Side-chain variants of a minibinder against an archaeal methyltransferase domain protein

The target was an archaeal methyltransferase small domain-containing protein, or possibly one domain of it.

Target sequence: MLRDFYRGVEVLICPGVYHPAEDTYLLVDGVMDHLPPGEGRSFLEVGSGTGMVTVAAALRGYSVHFCDLNPRAVLCTRENLRRAGLEGEEIDPEEFFEGEGGAYDVIVFNPPYLPGRVEGEEWERLALEGGGPRGRGVIERFLRALPGQMGRSSVALLILSSLNSPSEIKEVHPELSFEILKNLTMGLETLYLVEIRAVGEHFSTIQR

Starting binder sequence: DDLERYRAAGYARRGKAYARFFLENDVPRDPDAAREVIRRVRDAFAARMSPKYAERFGRSLERLLEEYLRRLA

Backbone model:
Amino acid sequence: MLRDFYRGVEVLICPGVYHPAEDTYLLVDGVMDHLPPGEGRSFLEVGSGTGMVTVAAALRGYSVHFCDLNPRAVLCTRENLRRAGLEGEEIDPEEFFEGEGGAYDVIVFNPPYLPGRVEGEEWERLALEGGGPRGRGVIERFLRALPGQMGRSSVALLILSSLNSPSEIKEVHPELSFEILKNLTMGLETLYLVEIRAVGEHFSTIQR
Amino acid sequence: DDLERYRAAGYARRGKAYARFFLENDVPRDPDAAREVIRRVRDAFAARMSPKYAERFGRSLERLLEEYLRRLA
Repeated sequence: MLRDFYRGVEVLICPGVYHPAEDTYLLVDGVMDHLPPGEGRSFLEVGSGTGMVTVAAALRGYSVHFCDLNPRAVLCTRENLRRAGLEGEEIDPEEFFEGEGGAYDVIVFNPPYLPGRVEGEEWERLALEGGGPRGRGVIERFLRALPGQMGRSSVALLILSSLNSPSEIKEVHPELSFEILKNLTMGLETLYLVEIRAVGEHFSTIQR
Repeated sequence: DDLERYRAAGYARRGKAYARFFLENDVPRDPDAAREVIRRVRDAFAARMSPKYAERFGRSLERLLEEYLRRLA
């Protein structure tokens, strides 16, 4: 079974699940370097994949939750938590995207962000196709749902690509604030680790 | 080795999607611009692969370029 290791987190790379890469590592860096200690705080990863980021958060003491549209990814994340002696709660993606459930202290997402159609098996397309000419389809669904899943002090970490035109995304979401925490240039593309918070009264009132 | 092969396949798929995006959106029917996009994508992603996989990736990008240029006819 293939394995990967980054900053003290080891994961199996399960069949039919997208492997960790530079975007995954950038999000792990966000969890490790830019978030408070996790004790007493809830955490959700949307699109958990192998679960490397979720495991990183659990190691920091977060009460972790995760979801993925790929059922193999859900099983892979669960196995990687188990192997590390950690616990986590699977949620239904519809709870997040349809506005159900309570707020989380931290929400993270490494979205599919490539523009246009990507050739490959269904699981590969799910991992890579962002939707639309700028690859923002899935990202916009996430951002539209996000305020309802955040409390006043909640933070989200999102990976964006220069292909997505992050400045345009910011302009159409005045209910959210965006801060670039870190970036990584990979040839013609720059990946951004972006911190997001709800602004004004655009947050959930359900969470404690 | 197996991780290297698996990662190379992932980078190759990502690189081809990146190339298609730029060919469809950023090179207004200009063959020289298209060749430059392919060269830059090759350079950016091949650096993440061993020479064997980088060469295979390069050939797949050349086929993509040929297909694009044929449509320009």

All structures and outcomes described here were predicted by computer, not measured.

Candidate 1 carried p.Arg13Tyr/p.Arg20Ile in the binder's first helix. Neither arginine had assignable contacts, because the starting design could not be placed reliably on the target. The candidate ranked worse than the start, which remained the template, meaning the best design so far. Its placement was also uncertain, leaving no structural explanation.

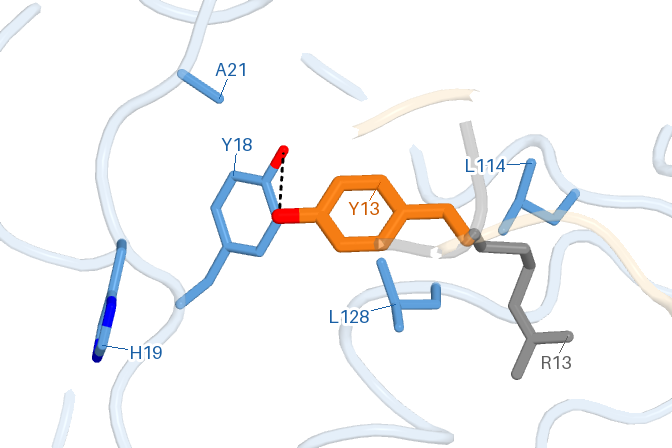
Overlay for p.Arg13Tyr, with the old side chain gray, the new one orange, and target residues including Tyr18, His19 and Leu128 blue. Here and below, any dashes link polar atoms that lie close in one sampled model; the discussion ignores those that don't recur across predictions.

Candidate 2 made p.Asp2Glu near the binder's amino terminus, where the aspartate's partners were unknown. Predicted binding was essentially unchanged, and the template was kept. The pose stayed unresolved, and a slightly longer side chain with the same charge probably altered little.

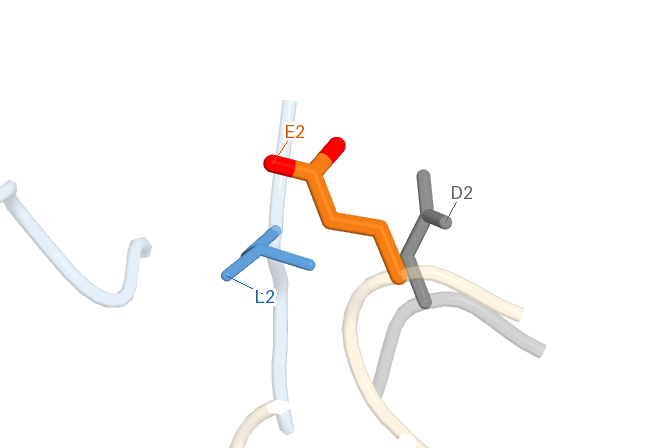
The p.Asp2Glu site beside target Leu2.

In candidate 3, p.Arg14Phe replaced another first-helix arginine of undetermined contacts with an aromatic ring. This was predicted to be harmful. No dependable pose emerged to show why.

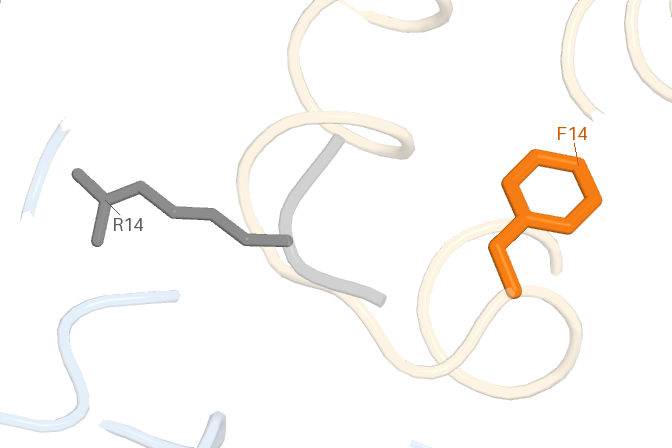
Overlay for p.Arg14Phe, with no target residue near enough to draw.

Candidate 4 introduced p.Arg40Tyr in the second helix, again without known partners for the old residue. Predicted binding was reduced, and the model was too uncertain to suggest a cause.

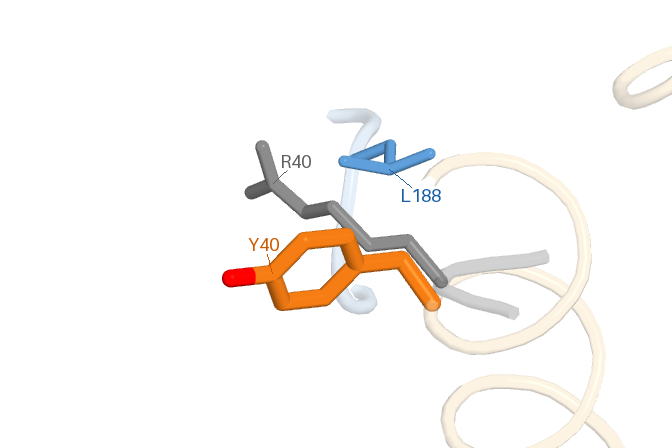
The p.Arg40Tyr site beside target Leu188.

Candidate 5 combined p.Tyr18Arg/p.Arg20Ile/p.Val27Tyr, altering two first-helix residues and one in the following loop, none with defined contacts. It ranked better and became the template. The binder now had a credible pose, in which its Arg18 lay against target Leu114 and formed a salt bridge with target Glu189. Binder Ile20 and Tyr27 made no lasting contact. The charge pair may have helped position the helix, although none of the three mutations was tested alone.

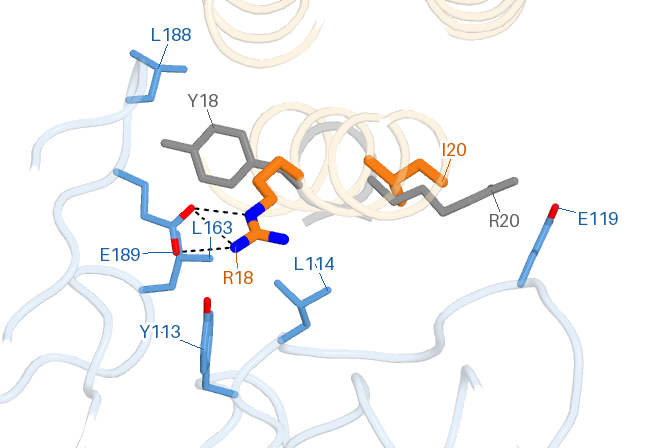
Mutations p.Tyr18Arg/p.Arg20Ile with target Leu114, Glu119 and Glu189.

Candidate 6 carried p.Tyr6Ile/p.Arg14Asp/p.Val37Phe. In the first helix, binder Tyr6 had rested on target Leu2, Ile13 and His19 and hydrogen-bonded to the Val17 backbone, while binder Arg14 had hydrogen-bonded to target Tyr18 and His19 and touched Leu128. Binder Val37, in the second helix, had met target Leu188. The combination was predicted to be severely damaging, and the pose became unreliable. Charge reversal near an acidic target surface was one plausible cause, inseparable from the other changes.

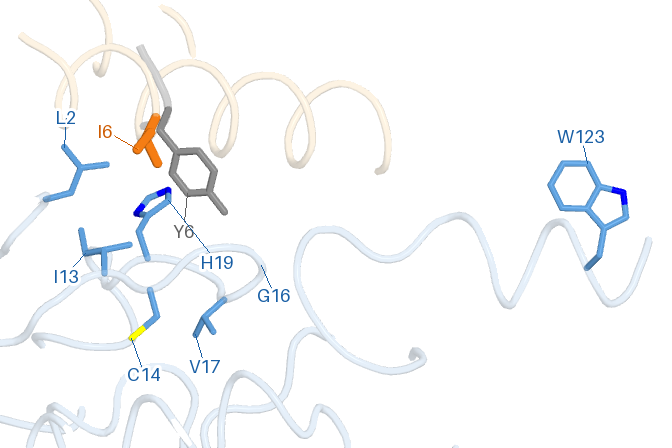
The p.Tyr6Ile site among target Leu2, Ile13, Val17 and His19.

Candidate 7 made p.Tyr6Gln alone, removing the ring that lay on target Leu2, Ile13 and His19. It ranked worse. The glutamine found no regular partner, binder Arg7 lost its links to target Asp4 and Tyr25, and binder Tyr11 left target His19. In this template, the ring apparently helped seat that end of the helix.

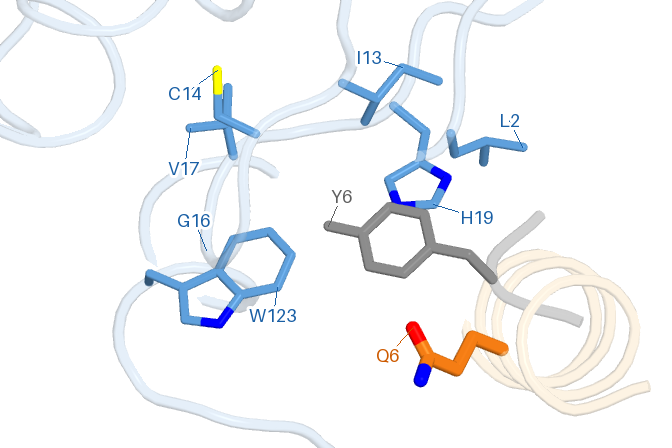
Mutation p.Tyr6Gln with target Leu2, Ile13, Val17 and His19.

Candidate 8 introduced p.Arg18Val, replacing the arginine that touched target Leu114 and paired with Glu189. Predicted binding improved, and this became the template. The valine only grazed target Leu114, Leu163 and Glu189, but its neighbors rearranged. Binder Arg14 stopped packing against target Tyr18 and His19 and gained a salt bridge to Asp23 and a hydrogen bond to Tyr113, while binder Arg13 reached the backbone of target Glu119. A small, neutral side chain probably left room for binder Arg14 to enter the acidic site.

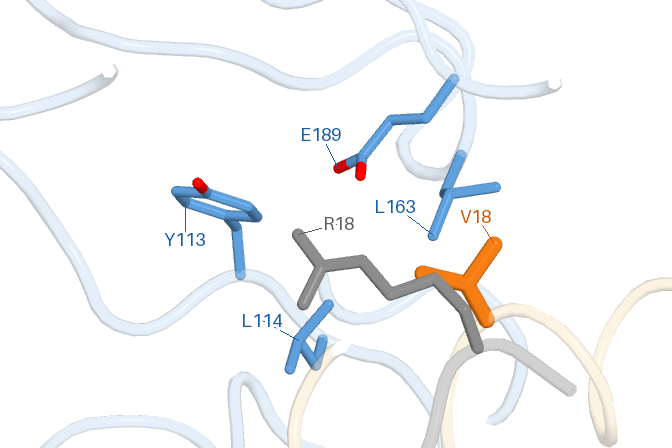
The p.Arg18Val site among target Tyr113, Leu114, Leu163 and Glu189.

Candidate 9 carried p.Arg13Tyr/p.Ala44Phe/p.Arg48Leu. Binder Arg13 had bonded to the target's Glu119 backbone and paired with its Glu124. In the binder's second helix, Ala44 and Arg48 had touched target Met186, with Arg48 also pairing with target Glu22. The set was predicted to destabilize the complex. The tyrosine met target Leu114, Val118, Arg125 and Leu128, the phenylalanine covered Met186 and Gly187, and the leucine scarcely reached Glu22. The added packing apparently did not repay the lost salt bridges, which also included that of binder Lys16 with target Glu119.

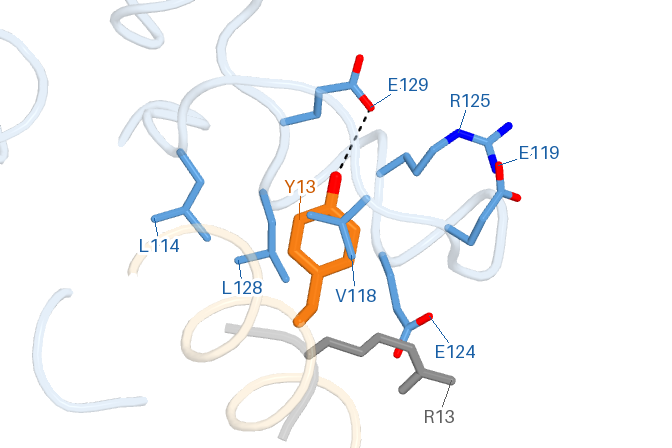
Mutation p.Arg13Tyr with target Val118, Glu119, Glu124 and Leu128.

In candidate 10, p.Tyr11Gly removed a first-helix ring that lay against target His19, Ala21 and Glu22 and hydrogen-bonded to that glutamate. Predicted binding was reduced. Glycine held no contact, and binder Arg14 lost its salt bridge to target Asp23. The ring probably supported the nearby arginine, and glycine may also have loosened the helix.

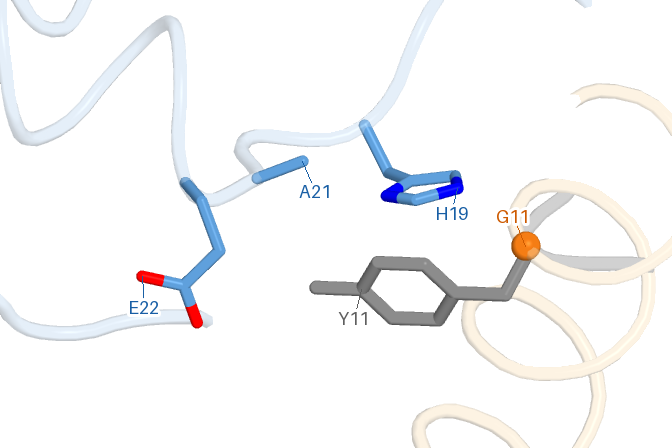
The p.Tyr11Gly site beside target His19, Ala21 and Glu22.

Candidate 11 made p.Arg13Ile, at the arginine that engaged target Glu119, Gly120 and Glu124. It ranked far worse and could no longer be placed with confidence. An isoleucine side chain offers neither charge nor hydrogen bonds, so the result suggested that this acidic patch favored a long, basic residue, consistent with both candidates that had tyrosine here.

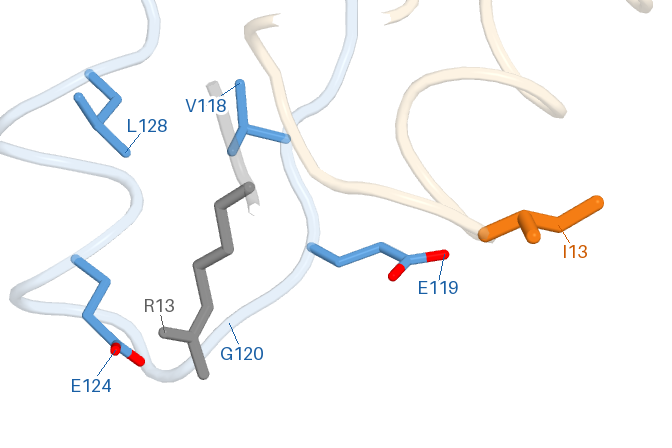
Overlay for p.Arg13Ile with target Glu119, Gly120 and Glu124.

Candidate 12 paired p.Tyr6Phe/p.Arg40Gly. Binder Tyr6 had touched target Leu2, Ile13, His19 and Trp123 and bonded to the Val17 backbone. Binder Arg40 had leaned on target Leu188 and bonded to the Gly187 backbone. Predicted binding was greatly reduced. Phenylalanine kept most of the ring contacts, glycine merely brushed target Gly187, and both hydrogen bonds disappeared. Either loss, or glycine's flexibility within a helix, could have been responsible.

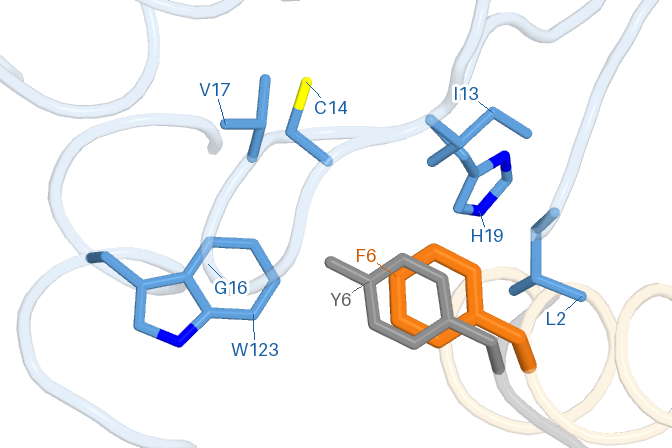
Mutation p.Tyr6Phe with target Leu2, Ile13, Val17 and His19.

Candidate 13 carried p.Phe21Tyr/p.Arg48Leu. Binder Phe21, in the first helix, had nestled against target Pro115, Arg134 and Leu163, while binder Arg48 had engaged target Glu22 and Met186. The pair was predicted to be harmful. The tyrosine retained target Pro115 and Leu163, the leucine touched Glu22 without a salt bridge, and binder Tyr11 lost its hold on that glutamate. Depriving target Glu22 of polar partners was a likely cost, though the added hydroxyl may also have mattered.

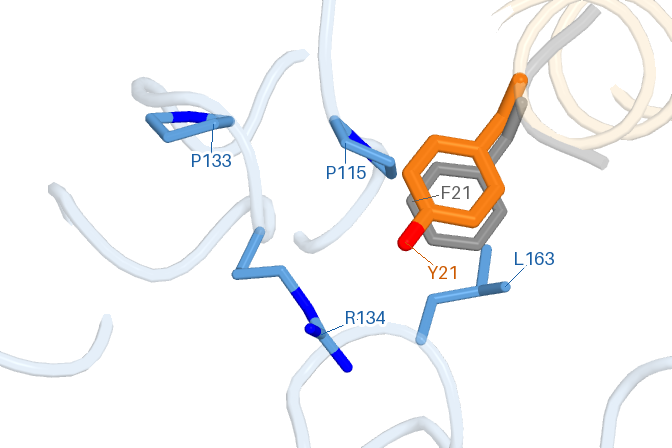
The p.Phe21Tyr site among target Pro115, Pro133, Arg134 and Leu163.

Candidate 14 introduced p.Lys16His/p.Phe21Gln in the first helix. The lysine had paired with target Glu119, and the phenylalanine had covered target Pro115, Arg134 and Leu163. Together the mutations were predicted to destabilize the complex strongly. Histidine made no persistent contact, and glutamine kept only target Leu163. Losing a charge pair and hydrophobic packing at once probably explained the large effect.

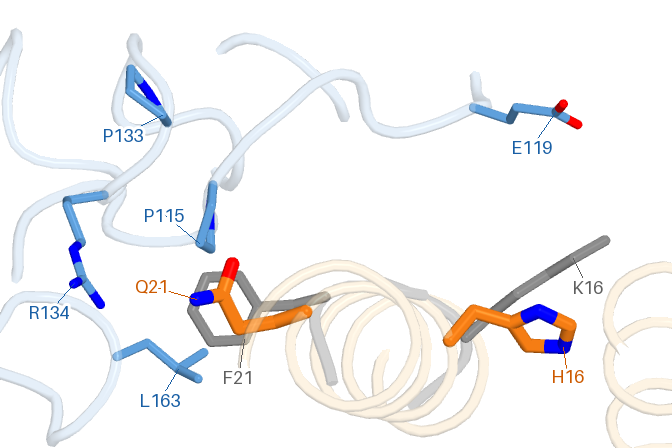
Mutations p.Lys16His/p.Phe21Gln with target Pro115, Glu119, Arg134 and Leu163.

Candidate 15 combined p.Leu3Phe/p.Tyr27Asp. Binder Leu3, early in the first helix, had rested on target Leu2, and the loop tyrosine had just reached target Leu188. The candidate ranked far worse. The pose shifted, with the phenylalanine on target Asp4 and Ile13, the aspartate unengaged, and binder Tyr6 parted from target Ile13, Val17 and His19. The bulkier ring may have displaced the helix, but the new loop charge could not be excluded.

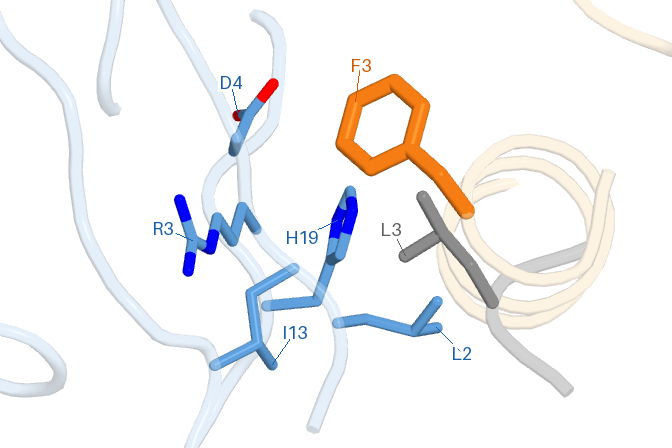
The p.Leu3Phe site beside target Leu2, Asp4 and Ile13.

Candidate 16 carried p.Tyr11Trp/p.Arg14Ala. Binder Tyr11 had contacted target His19, Ala21 and Glu22. Binder Arg14 had bridged target Asp23 and Glu189, bonded to Tyr113 and touched Leu114 and Leu128. The change was predicted to be highly damaging, and no trustworthy pose remained. Removing so well connected an arginine was a likely cause, although tryptophan may also have fitted poorly.

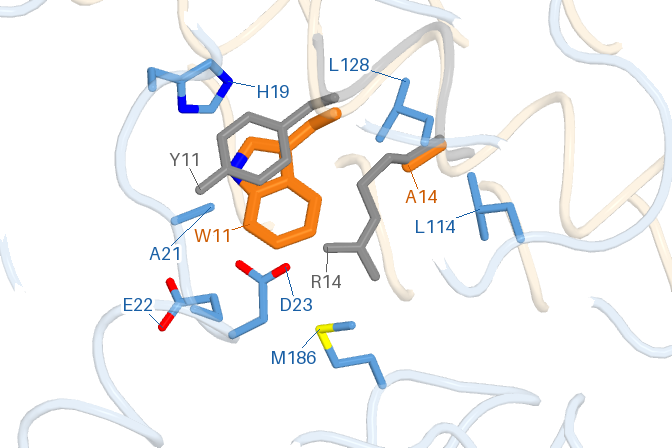
Mutations p.Tyr11Trp/p.Arg14Ala with target His19, Glu22, Asp23 and Leu114.

Candidate 17 made p.Tyr6Gln/p.Ile20Arg. The tyrosine had contacted target Leu2, Ile13, Val17, His19 and Trp123, whereas the isoleucine had no regular partner. The pair was predicted to be advantageous and was carried forward. Binder Gln6 touched and hydrogen-bonded to target His19, and the restored binder Arg20 formed a salt bridge with target Glu119. Glutamine alone had ranked worse in an earlier template, so the difference may have come from that salt bridge or from the changed setting with binder Val18.

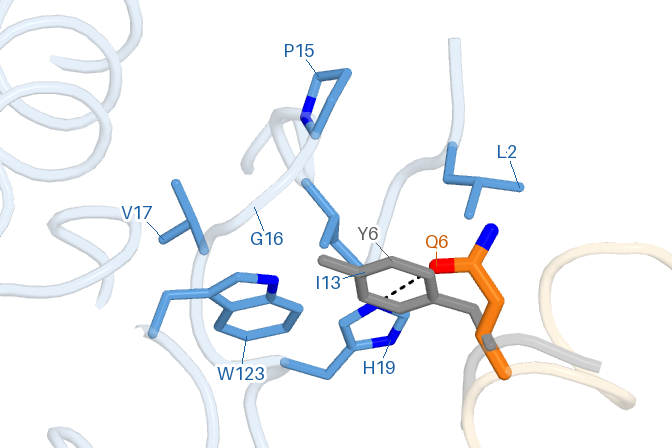
The p.Tyr6Gln site among target Leu2, Ile13, His19 and Trp123.

Candidate 18 introduced p.Arg7Pro, replacing a first-helix arginine that paired with target Asp4 and bonded to Tyr25. Predicted binding was sharply reduced. Proline only skimmed target His19, and despite some new contacts farther along, binder Leu3 and Gln6 lost their partners. Proline lacks both the charge and a backbone amide hydrogen, and it probably distorted this end of the helix.

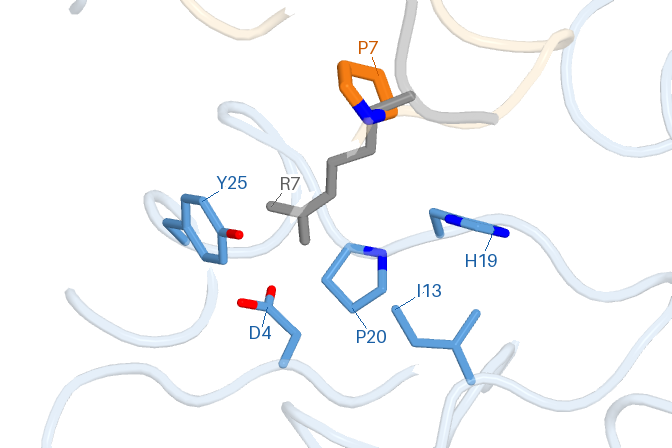
Mutation p.Arg7Pro with target Asp4, His19 and Tyr25.

The best design overall was candidate 17, which ranked far better than the start and had a confidently predicted interface. Its net changes were p.Tyr6Gln/p.Tyr18Val/p.Val27Tyr.

Final binder sequence: DDLERQRAAGYARRGKAVARFFLENDYPRDPDAAREVIRRVRDAFAARMSPKYAERFGRSLERLLEEYLRRLA

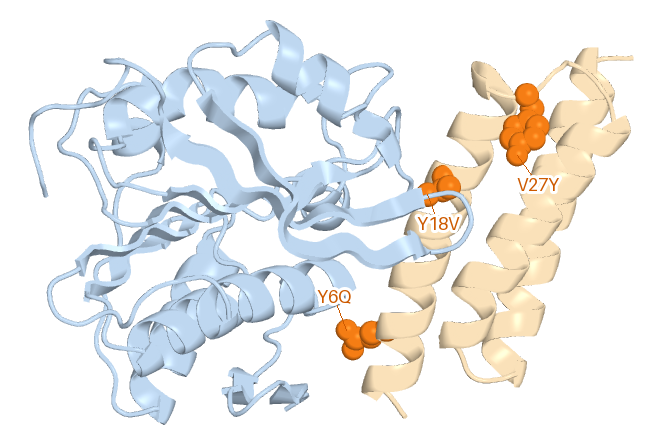
The whole final complex, with the target pale blue, the binder pale orange, and side chains differing from the start as orange spheres.

The predictions favored a binder that met this target's acidic residues with long, basic side chains. Binder Arg14 engaged target Asp23, Glu189 and Tyr113, apparently helped by having valine rather than arginine at binder position 18. Binder Arg7 paired with target Asp4, binder Arg13 with target Glu124, binder Lys16 and Arg20 with target Glu119, and binder Arg48 with target Glu22, which also accepted a hydrogen bond from binder Tyr11. At binder position 6, the templates carried a hydrogen-bonding side chain, tyrosine or glutamine depending on context.

The favored model also placed hydrophobic groups on the target's nonpolar patches. Binder Leu3 lay on target Leu2, binder Ala17 on target Leu114, and binder Phe21 on target Pro115 and Leu163. Binder Phe22, Val37 and Arg40 gathered at target Leu188, and binder Phe45 met target Met186, though several of these positions were never varied alone or at all. The predictions disfavored replacing the binder's arginines at 13, 14 and 48 with hydrophobic or acidic residues, and putting glycine or proline at contact positions within either helix.